Interviewer: What is the target?

Designer: It is a bacterial fluoroacetyl-CoA thioesterase, and the binder is a helical miniprotein of 88 residues. All the structures and binding effects we discuss come from computer prediction, not from experiment.

Interviewer: Here is the target sequence: MLEKGLTCQSRTVVAADNTAAEMGSGDLPVFATPAMVALMENAAMRAVAAALPAGSTTVGAEMNVTHIKPSGAGAEITATAVLAEVEGRKLTFNVGARDAEGMIGEGVHIRYIVDREKFMSKVK

And here is the starting binder: SNFLEDVLEMTIYIALRAMREGNDKRARDIIRLLFDRGVTEKQLLKSLKKARKEEKRNGLLSPDVKKAVKELRPFIKRAFKKLRKEAQ

The two are predicted to dock like this:
């Protein structure tokens, strides 16, 4: 069920709303690093979602990645996440992203399993 | 590329960075994860070849990256040899 090797992919296309210029993370019209990070997080979240106890979800805590190649408007981006370790509530993922020409980023992502209601009760 | 190819490529890039940073344990751990899921030495070595070609085509094959690619091939072979032995 919740075990090493759970995996998922998420995809997007580089468009105005996810470029560095539009998001404010840079001033060039290339795929934003925070957009790549968000896509990787989405893949990791989805990789484990079906294996969680009822009423539980995961929240992101750490992202240690490199963004090694730019992608221009119209590029299709695919993020891949693989669950590498389970330590109680702590989930460690290996993450990567690519475009049609190859890898654009890779690294490690940490998520924690939380009870939805308990977590939200402590917000605000 | 297909799903498995994307996972193998990701693994190669993570392993390359780990080796450049002197973190052999991380490189072994990610290879073990693939081994436990039935990935063969041949499949991973094929992905390394693809990654090298991609790095070269993109002008990213610096001396440091070249060294890491050269070292990763025998590293993968040693890791799979050890893992096969443990599985006996």
């Amino acid at each position: 069920m919740l075990e090493k090797g759970l995996t998922c992919q998420s995809r997007t296309v580089v468009a105005a709303d996810n470029t560095a210029a539009e998001m404010g993370s840079g001033d060039l019209p290339v795929f934003a690093t925070p957009a790549m990070v968000a896509l990787m997080e989405n893949a990791a979240m989805r990789a484990v979602a079906a294996a969680l106890p009822a009423g539980s979800t995961t929240v992101g805590a750490e992202m240690n990645v490199t963004h090694i190649k730019p992608s221009g408007a119209g590029a299709e981006i695919t993020a891949t996440a693989v669950l590498a370790e389970v330590e109680g509530r702590k989930l460690t993922f290996n993450v990567g992203a690519r475009d049609a020409e190859g890898m654009i980023g890779e690294g490690v992502h940490i998520r924690y399993i939380v009870d939805r209601e308990k977590f939200m009760s402590k917000v605000k | 590329s297909n799903f498995l190819e994307d996972v193998l490529e990701m693994t190669i890039y993570i392993a390359l960075r780990a080796m450049r940073e002197g973190n052999d344990k991380r490189a072994r751990d990610i290879i073990r994860l693939l081994f436990d899921r039935g990935v063969t030495e041949k499949q991973l070595l094929k992905s390394l070849k693809k990654a090298r070609k991609e790095e070269k085509r993109n002008g990213l094959l610096s001396p440091d990256v070249k060294k890491a690619v050269k070292e990763l091939r025998p590293f993968i072979k040693r890791a799979f040899k050890k893992l096969r032995k443990e599985a006996q």

Where do they meet?

Designer: Mostly on the target's strands, around Val82, Asn94 and Gly96, with the charged Arg98 and Glu106 nearby. The binder lays its first helix across this surface, with added contacts from its second and third.

Interviewer: The first mutant combines E9Y, I14L, I30L and L33F. How does it fare?

Designer: It ranks worse than the starting design, which remains the current lead. In the first helix, position 9 loses its salt bridge to the target's Arg98, while Leu14 keeps the contacts with Asn94 and Glu106 and adds Gly107. In the second, Leu30 only grazes Asn94, and Phe33 shifts from the target's Lys4 and Ala84 to Gly5 and Val82. Any of these could contribute.

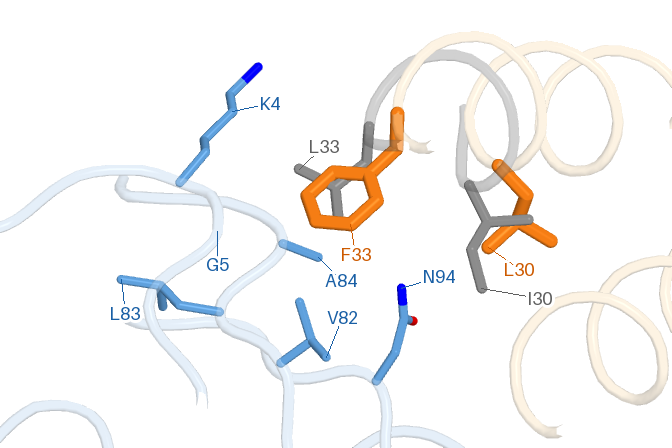
L33F and I30L near the target's Lys4, Gly5, Val82, Ala84 and Asn94, with old side chains gray, new ones orange and target residues blue. In every panel, a dashed line is a polar contact in that particular model; a bond that most other predictions lack is treated as absent in the text.

Interviewer: What about E9Y alone?

Designer: That also scores below the start. Tyrosine still rests against the target's Met103 but gives up the salt bridge to Arg98, which is the likely cost. Elsewhere, the binder's Arg17 gains a hydrogen bond to the backbone of Glu106, and its Ile30 slips off Asn94.

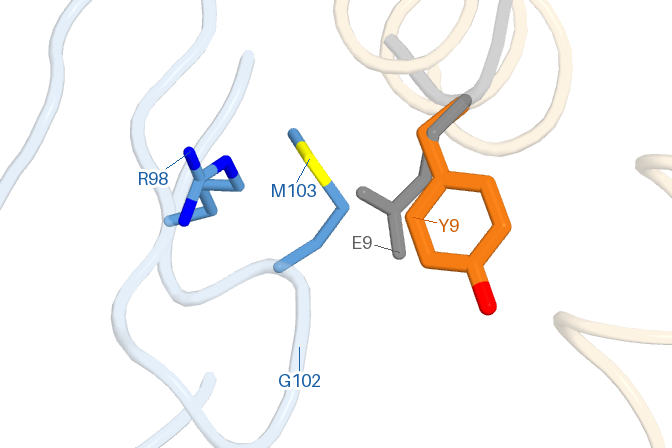
E9Y beside the target's Arg98, Gly102 and Met103.

Interviewer: And M10T, R17H, R26F and R37L together?

Designer: They bring a large predicted loss, and the binder can no longer be placed reliably. In the lead, Met10 spreads over the target's Thr80, Val82 and Asn94 through Gly96. Arg17 pairs with Glu106, Arg26 hydrogen-bonds to Asn94, and Arg37 lies against Gly5. So much is replaced that I cannot single out a cause.

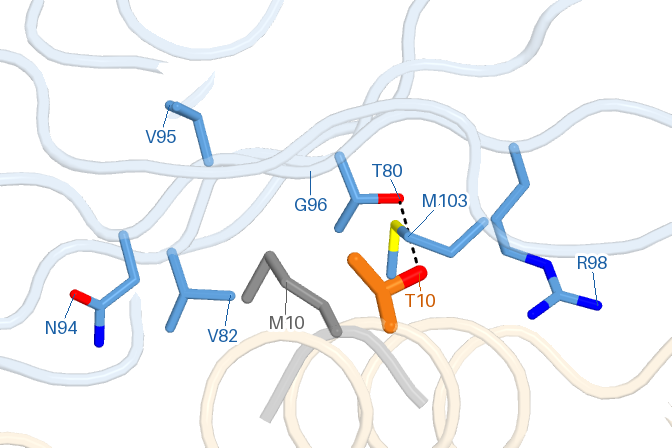
M10T with the target's Thr80, Val82, Asn94, Val95 and Gly96.

Interviewer: What does F3A do?

Designer: It comes out ahead in the prediction and becomes the current lead. Phe3, at the start of the first helix, covers the target's Thr7, Cys8 and Gln9, whereas alanine just brushes Gln9. Meanwhile Glu54, in the binder's third helix, gains a salt bridge to Arg98. Perhaps removing a bulky ring from this fairly polar edge lets the binder settle better.

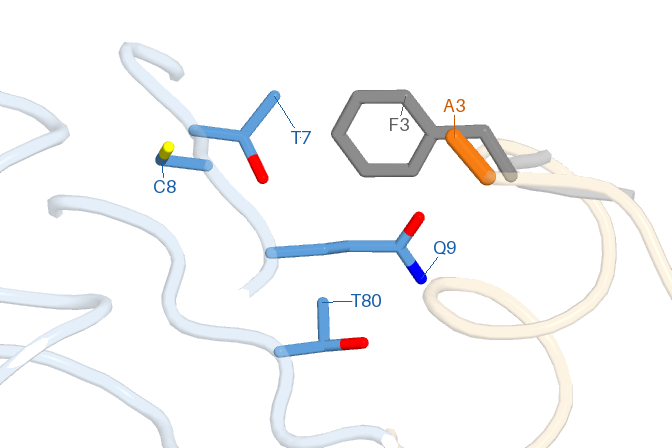
F3A next to the target's Thr7, Cys8, Gln9 and Thr80.

Interviewer: How about E9S on that lead?

Designer: It ranks about level, so Glu9 stays. Serine swaps the salt bridge for a hydrogen bond to the same Arg98 and gives up Met103, while the binder's Tyr13 loses touch with the target's Ile68. Set beside the tyrosine result, this suggests that a polar link to Arg98 matters more than the charge itself.

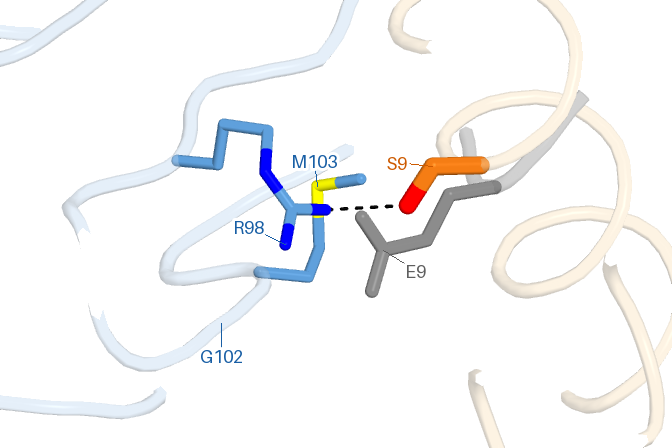
E9S with the target's Arg98, Gly102 and Met103.

Interviewer: What happens with R17Q?

Designer: It is predicted to weaken binding. From the first helix, Arg17 lies against the target's Thr66 and Glu106 and forms a salt bridge with the latter. Shorter, neutral glutamine hardly reaches Glu106, and a new contact between the binder's Leu60 and the target's Lys69 evidently does not compensate.

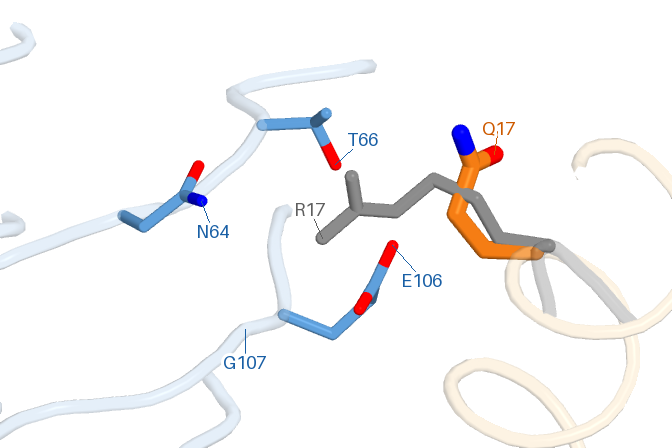
R17Q near the target's Asn64, Thr66, Glu106 and Gly107.

Interviewer: Take M10F, R17F, R26Q and R37K.

Designer: That mutant scores far below the current lead, with no dependable binding position. A rigid ring replaces the flexible Met10, and the arginines that meet the target's Glu106, Asn94 and Gly5 are all replaced too. Their separate effects cannot be untangled.

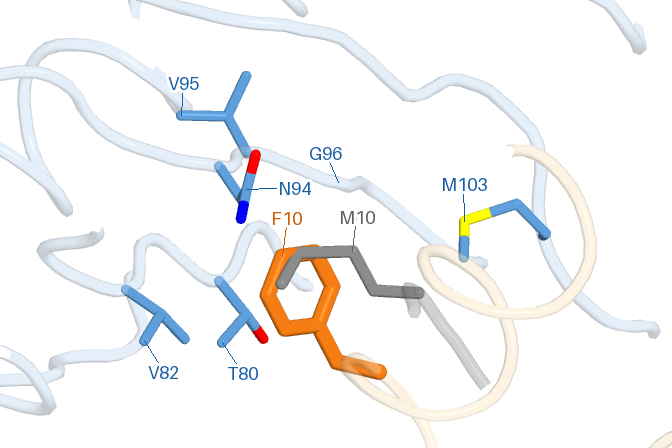
M10F with the target's Thr80, Val82, Asn94, Gly96 and Met103.

Interviewer: And M10F with L33A, R37E and E54Q?

Designer: Again the predicted loss is large and the placement uncertain. Arg17 and Arg26 are intact here, which casts some suspicion on Phe10. But the mutant also shortens the side chain facing the target's Lys4 and Ala84, reverses a charge near Gly5, and neutralizes a partner of Arg98.

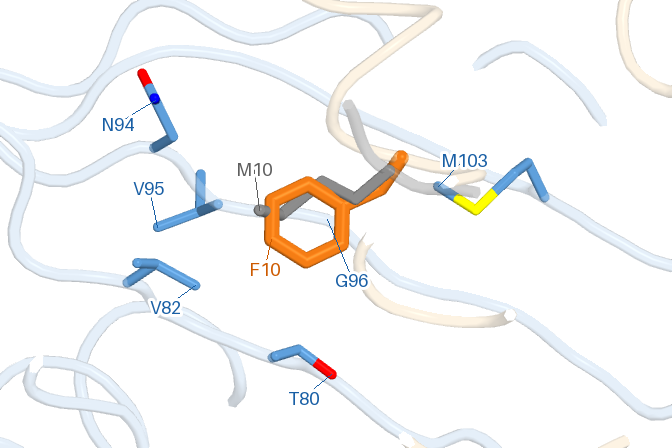
M10F among the target's Thr80, Val82, Asn94, Val95 and Gly96.

Interviewer: How does R17M compare?

Designer: It comes out behind in the prediction. Methionine is long and flexible, but it loses the target's Thr66 and only skims Glu106. Since polar glutamine and nonpolar methionine both fall short, I infer that the position benefits from arginine's positive charge and reach.

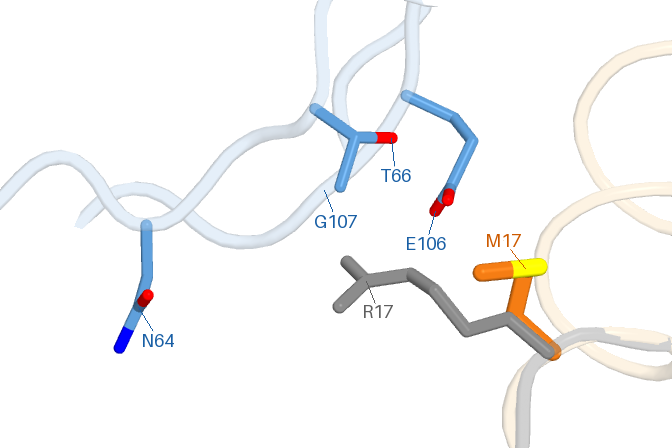
R17M near the target's Asn64, Thr66, Glu106 and Gly107.

Interviewer: What about R26L?

Designer: It ranks far worse, and that single change leaves the binding position unresolved. Arg26 reaches from the second helix to hydrogen-bond with the target's Asn94, which leucine's side chain cannot do. That bond may help hold the binder in register. Losing Arg26 might also account for the earlier mutants with phenylalanine or glutamine there.

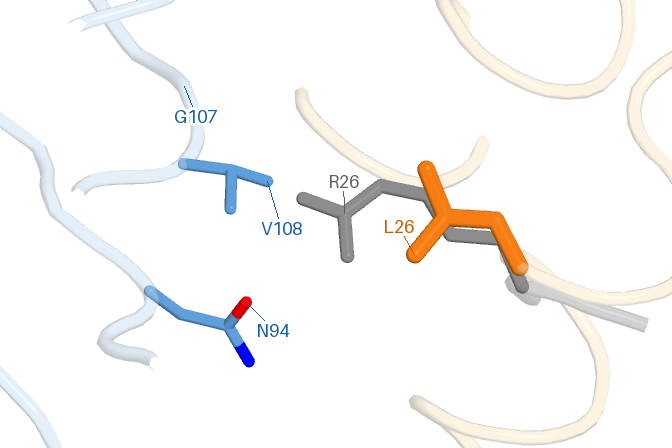
R26L with the target's Asn94, Gly107 and Val108.

Interviewer: Suppose we combine S1L, I30L, L33N and R57D.

Designer: The result scores below the current lead. Positions 1 and 30 have only marginal contact before and after, and position 57 loses a faint one with the target's Glu101. The clearest difference is that polar Asn33 loosens leucine's hold on Lys4 and Ala84, though that change is not isolated. The binder's Asn58 picks up a contact with Lys69.

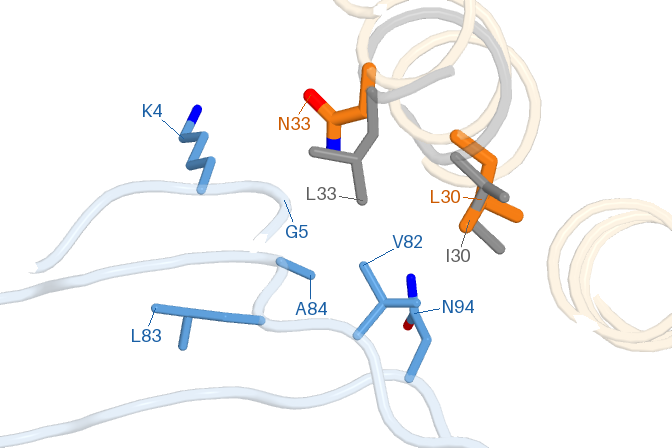
L33N and I30L near the target's Lys4, Gly5, Val82, Ala84 and Asn94.

Interviewer: And T11H?

Designer: That is a predicted gain, and it becomes the current lead. Thr11, in the first helix, has no lasting contact with the target. Histidine reaches across to lie against Val82 and Asn94 and hydrogen-bonds to Asn94. A flat ring with polar nitrogens plausibly suits a spot where a hydrophobic side chain adjoins an amide.

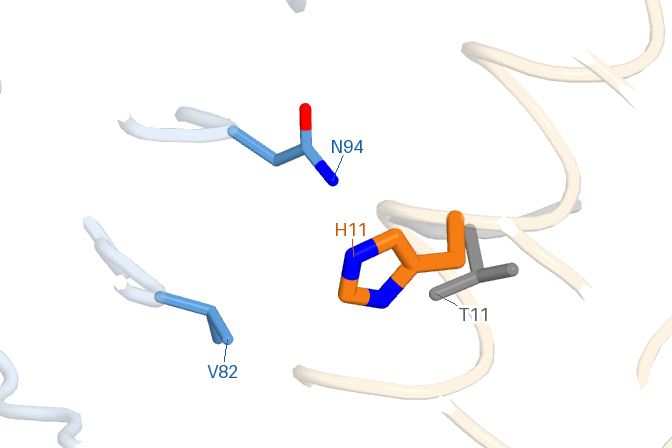
T11H with the target's Val82 and Asn94.

Interviewer: What comes of N2S, A27I, E55M and K66E?

Designer: The mutant ranks better and takes over as the lead, with all four carried forward. None of these positions touches the target consistently, before or after. Elsewhere, the binder's Met10 gains a contact with Met103, Glu54 hydrogen-bonds to that residue's backbone, and Leu60 meets Ile68. The effect may be an indirect adjustment of the helices, but the contacts do not reveal which change is responsible.

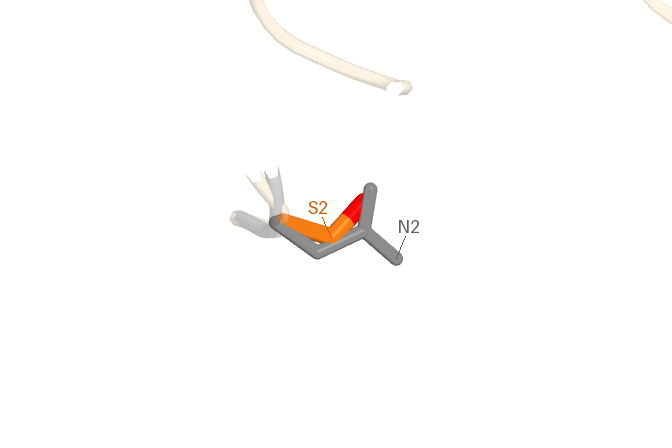
N2S, with no target residue near enough to be drawn.

Interviewer: How do H11M, R17L, R26Y and E54A fare?

Designer: They are predicted to weaken binding greatly. Met11 still lies against the target's Val82 and Asn94 but lacks the hydrogen bond. Leu17 loses Glu106, and Ala54 gives up Arg98, Gly102 and Met103. The binder's Leu33 also leaves Lys4. Tyr26 does keep a hydrogen bond to Asn94, so the polar links lost at the other positions may together explain the drop.

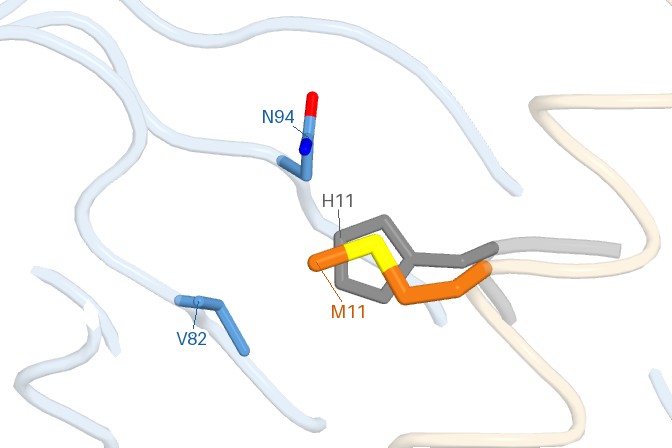
H11M with the target's Val82 and Asn94.

Interviewer: What does R57K do?

Designer: The ranking hardly moves, and the lead stands. In the third helix, Arg57 only brushes the target's Glu101, so lysine has little to lose by drifting away. The binder's Glu54 gains a contact with Glu101, while its Asp6 loses a salt bridge to Arg98.

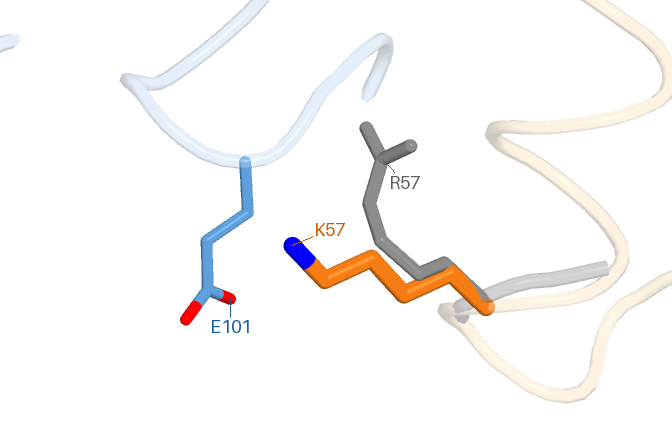
R57K near the target's Glu101.

Interviewer: And A3N?

Designer: It scores about the same, so Ala3 stays. Asparagine sits more fully against the target's Gln9, but the salt bridge from the binder's Asp6 to Arg98 disappears. These may offset each other, or neither may matter much.

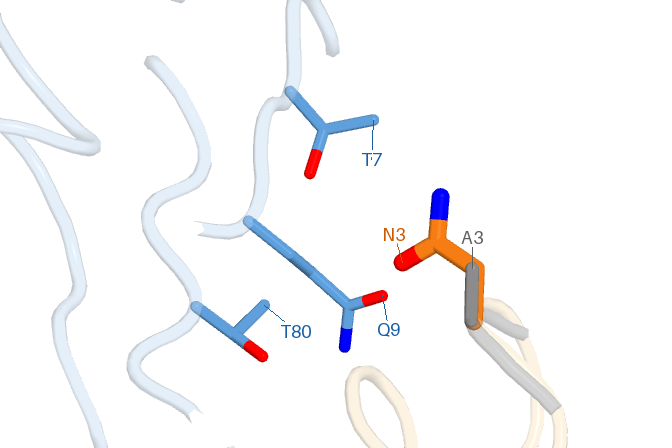
A3N beside the target's Thr7, Gln9 and Thr80.

Interviewer: What about E9S with R37N, K46E and D64E?

Designer: There is no real predicted gain or loss, and the lead is unchanged. Ser9 again hydrogen-bonds to the target's Arg98. Position 37 remains marginal near Gly5, and positions 46 and 64 stay out of contact. The binder's Asp6 leans against Arg98, while Met10 loses Met103.

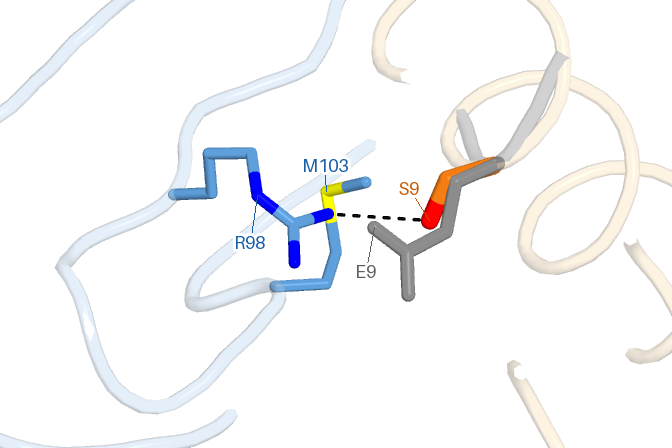
E9S with the target's Arg98 and Met103.

Interviewer: Which design is best overall?

Designer: The one carrying N2S, F3A, T11H, A27I, E55M and K66E. It ranks far better than the start, and its interface is predicted with confidence. Its sequence is: SSALEDVLEMHIYIALRAMREGNDKRIRDIIRLLFDRGVTEKQLLKSLKKARKEMKRNGLLSPDVEKAVKELRPFIKRAFKKLRKEAQ

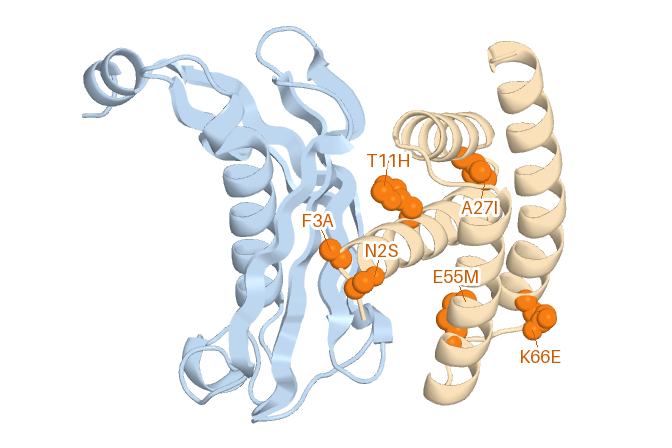
The whole final complex, with the target pale blue, the binder pale orange and side chains that differ from the start as orange spheres.

Interviewer: So what does this target want from a binder?

Designer: The predictions favor a helix laid across the strands and secured by polar contacts. The target's Asn94 is central, taking hydrogen bonds from the binder's His11 and Arg26. Glu106 favors the long, positive Arg17. Arg98 favors a polar partner at position 9, either glutamate or serine, and also pairs with the binder's Asp6 and Glu54.

Between these, the binder's Val7, Met10, Tyr13 and Ile14 cover the strand surface, with Leu33 against the target's Lys4 and Ala84. Met10 looks worth keeping, although it is never changed alone. At position 3, alanine is preferred to phenylalanine, and asparagine does about as well as alanine.

The predictions argue against tyrosine at 9, neutral replacements at 17 and, most strongly among the single changes, leucine at 26.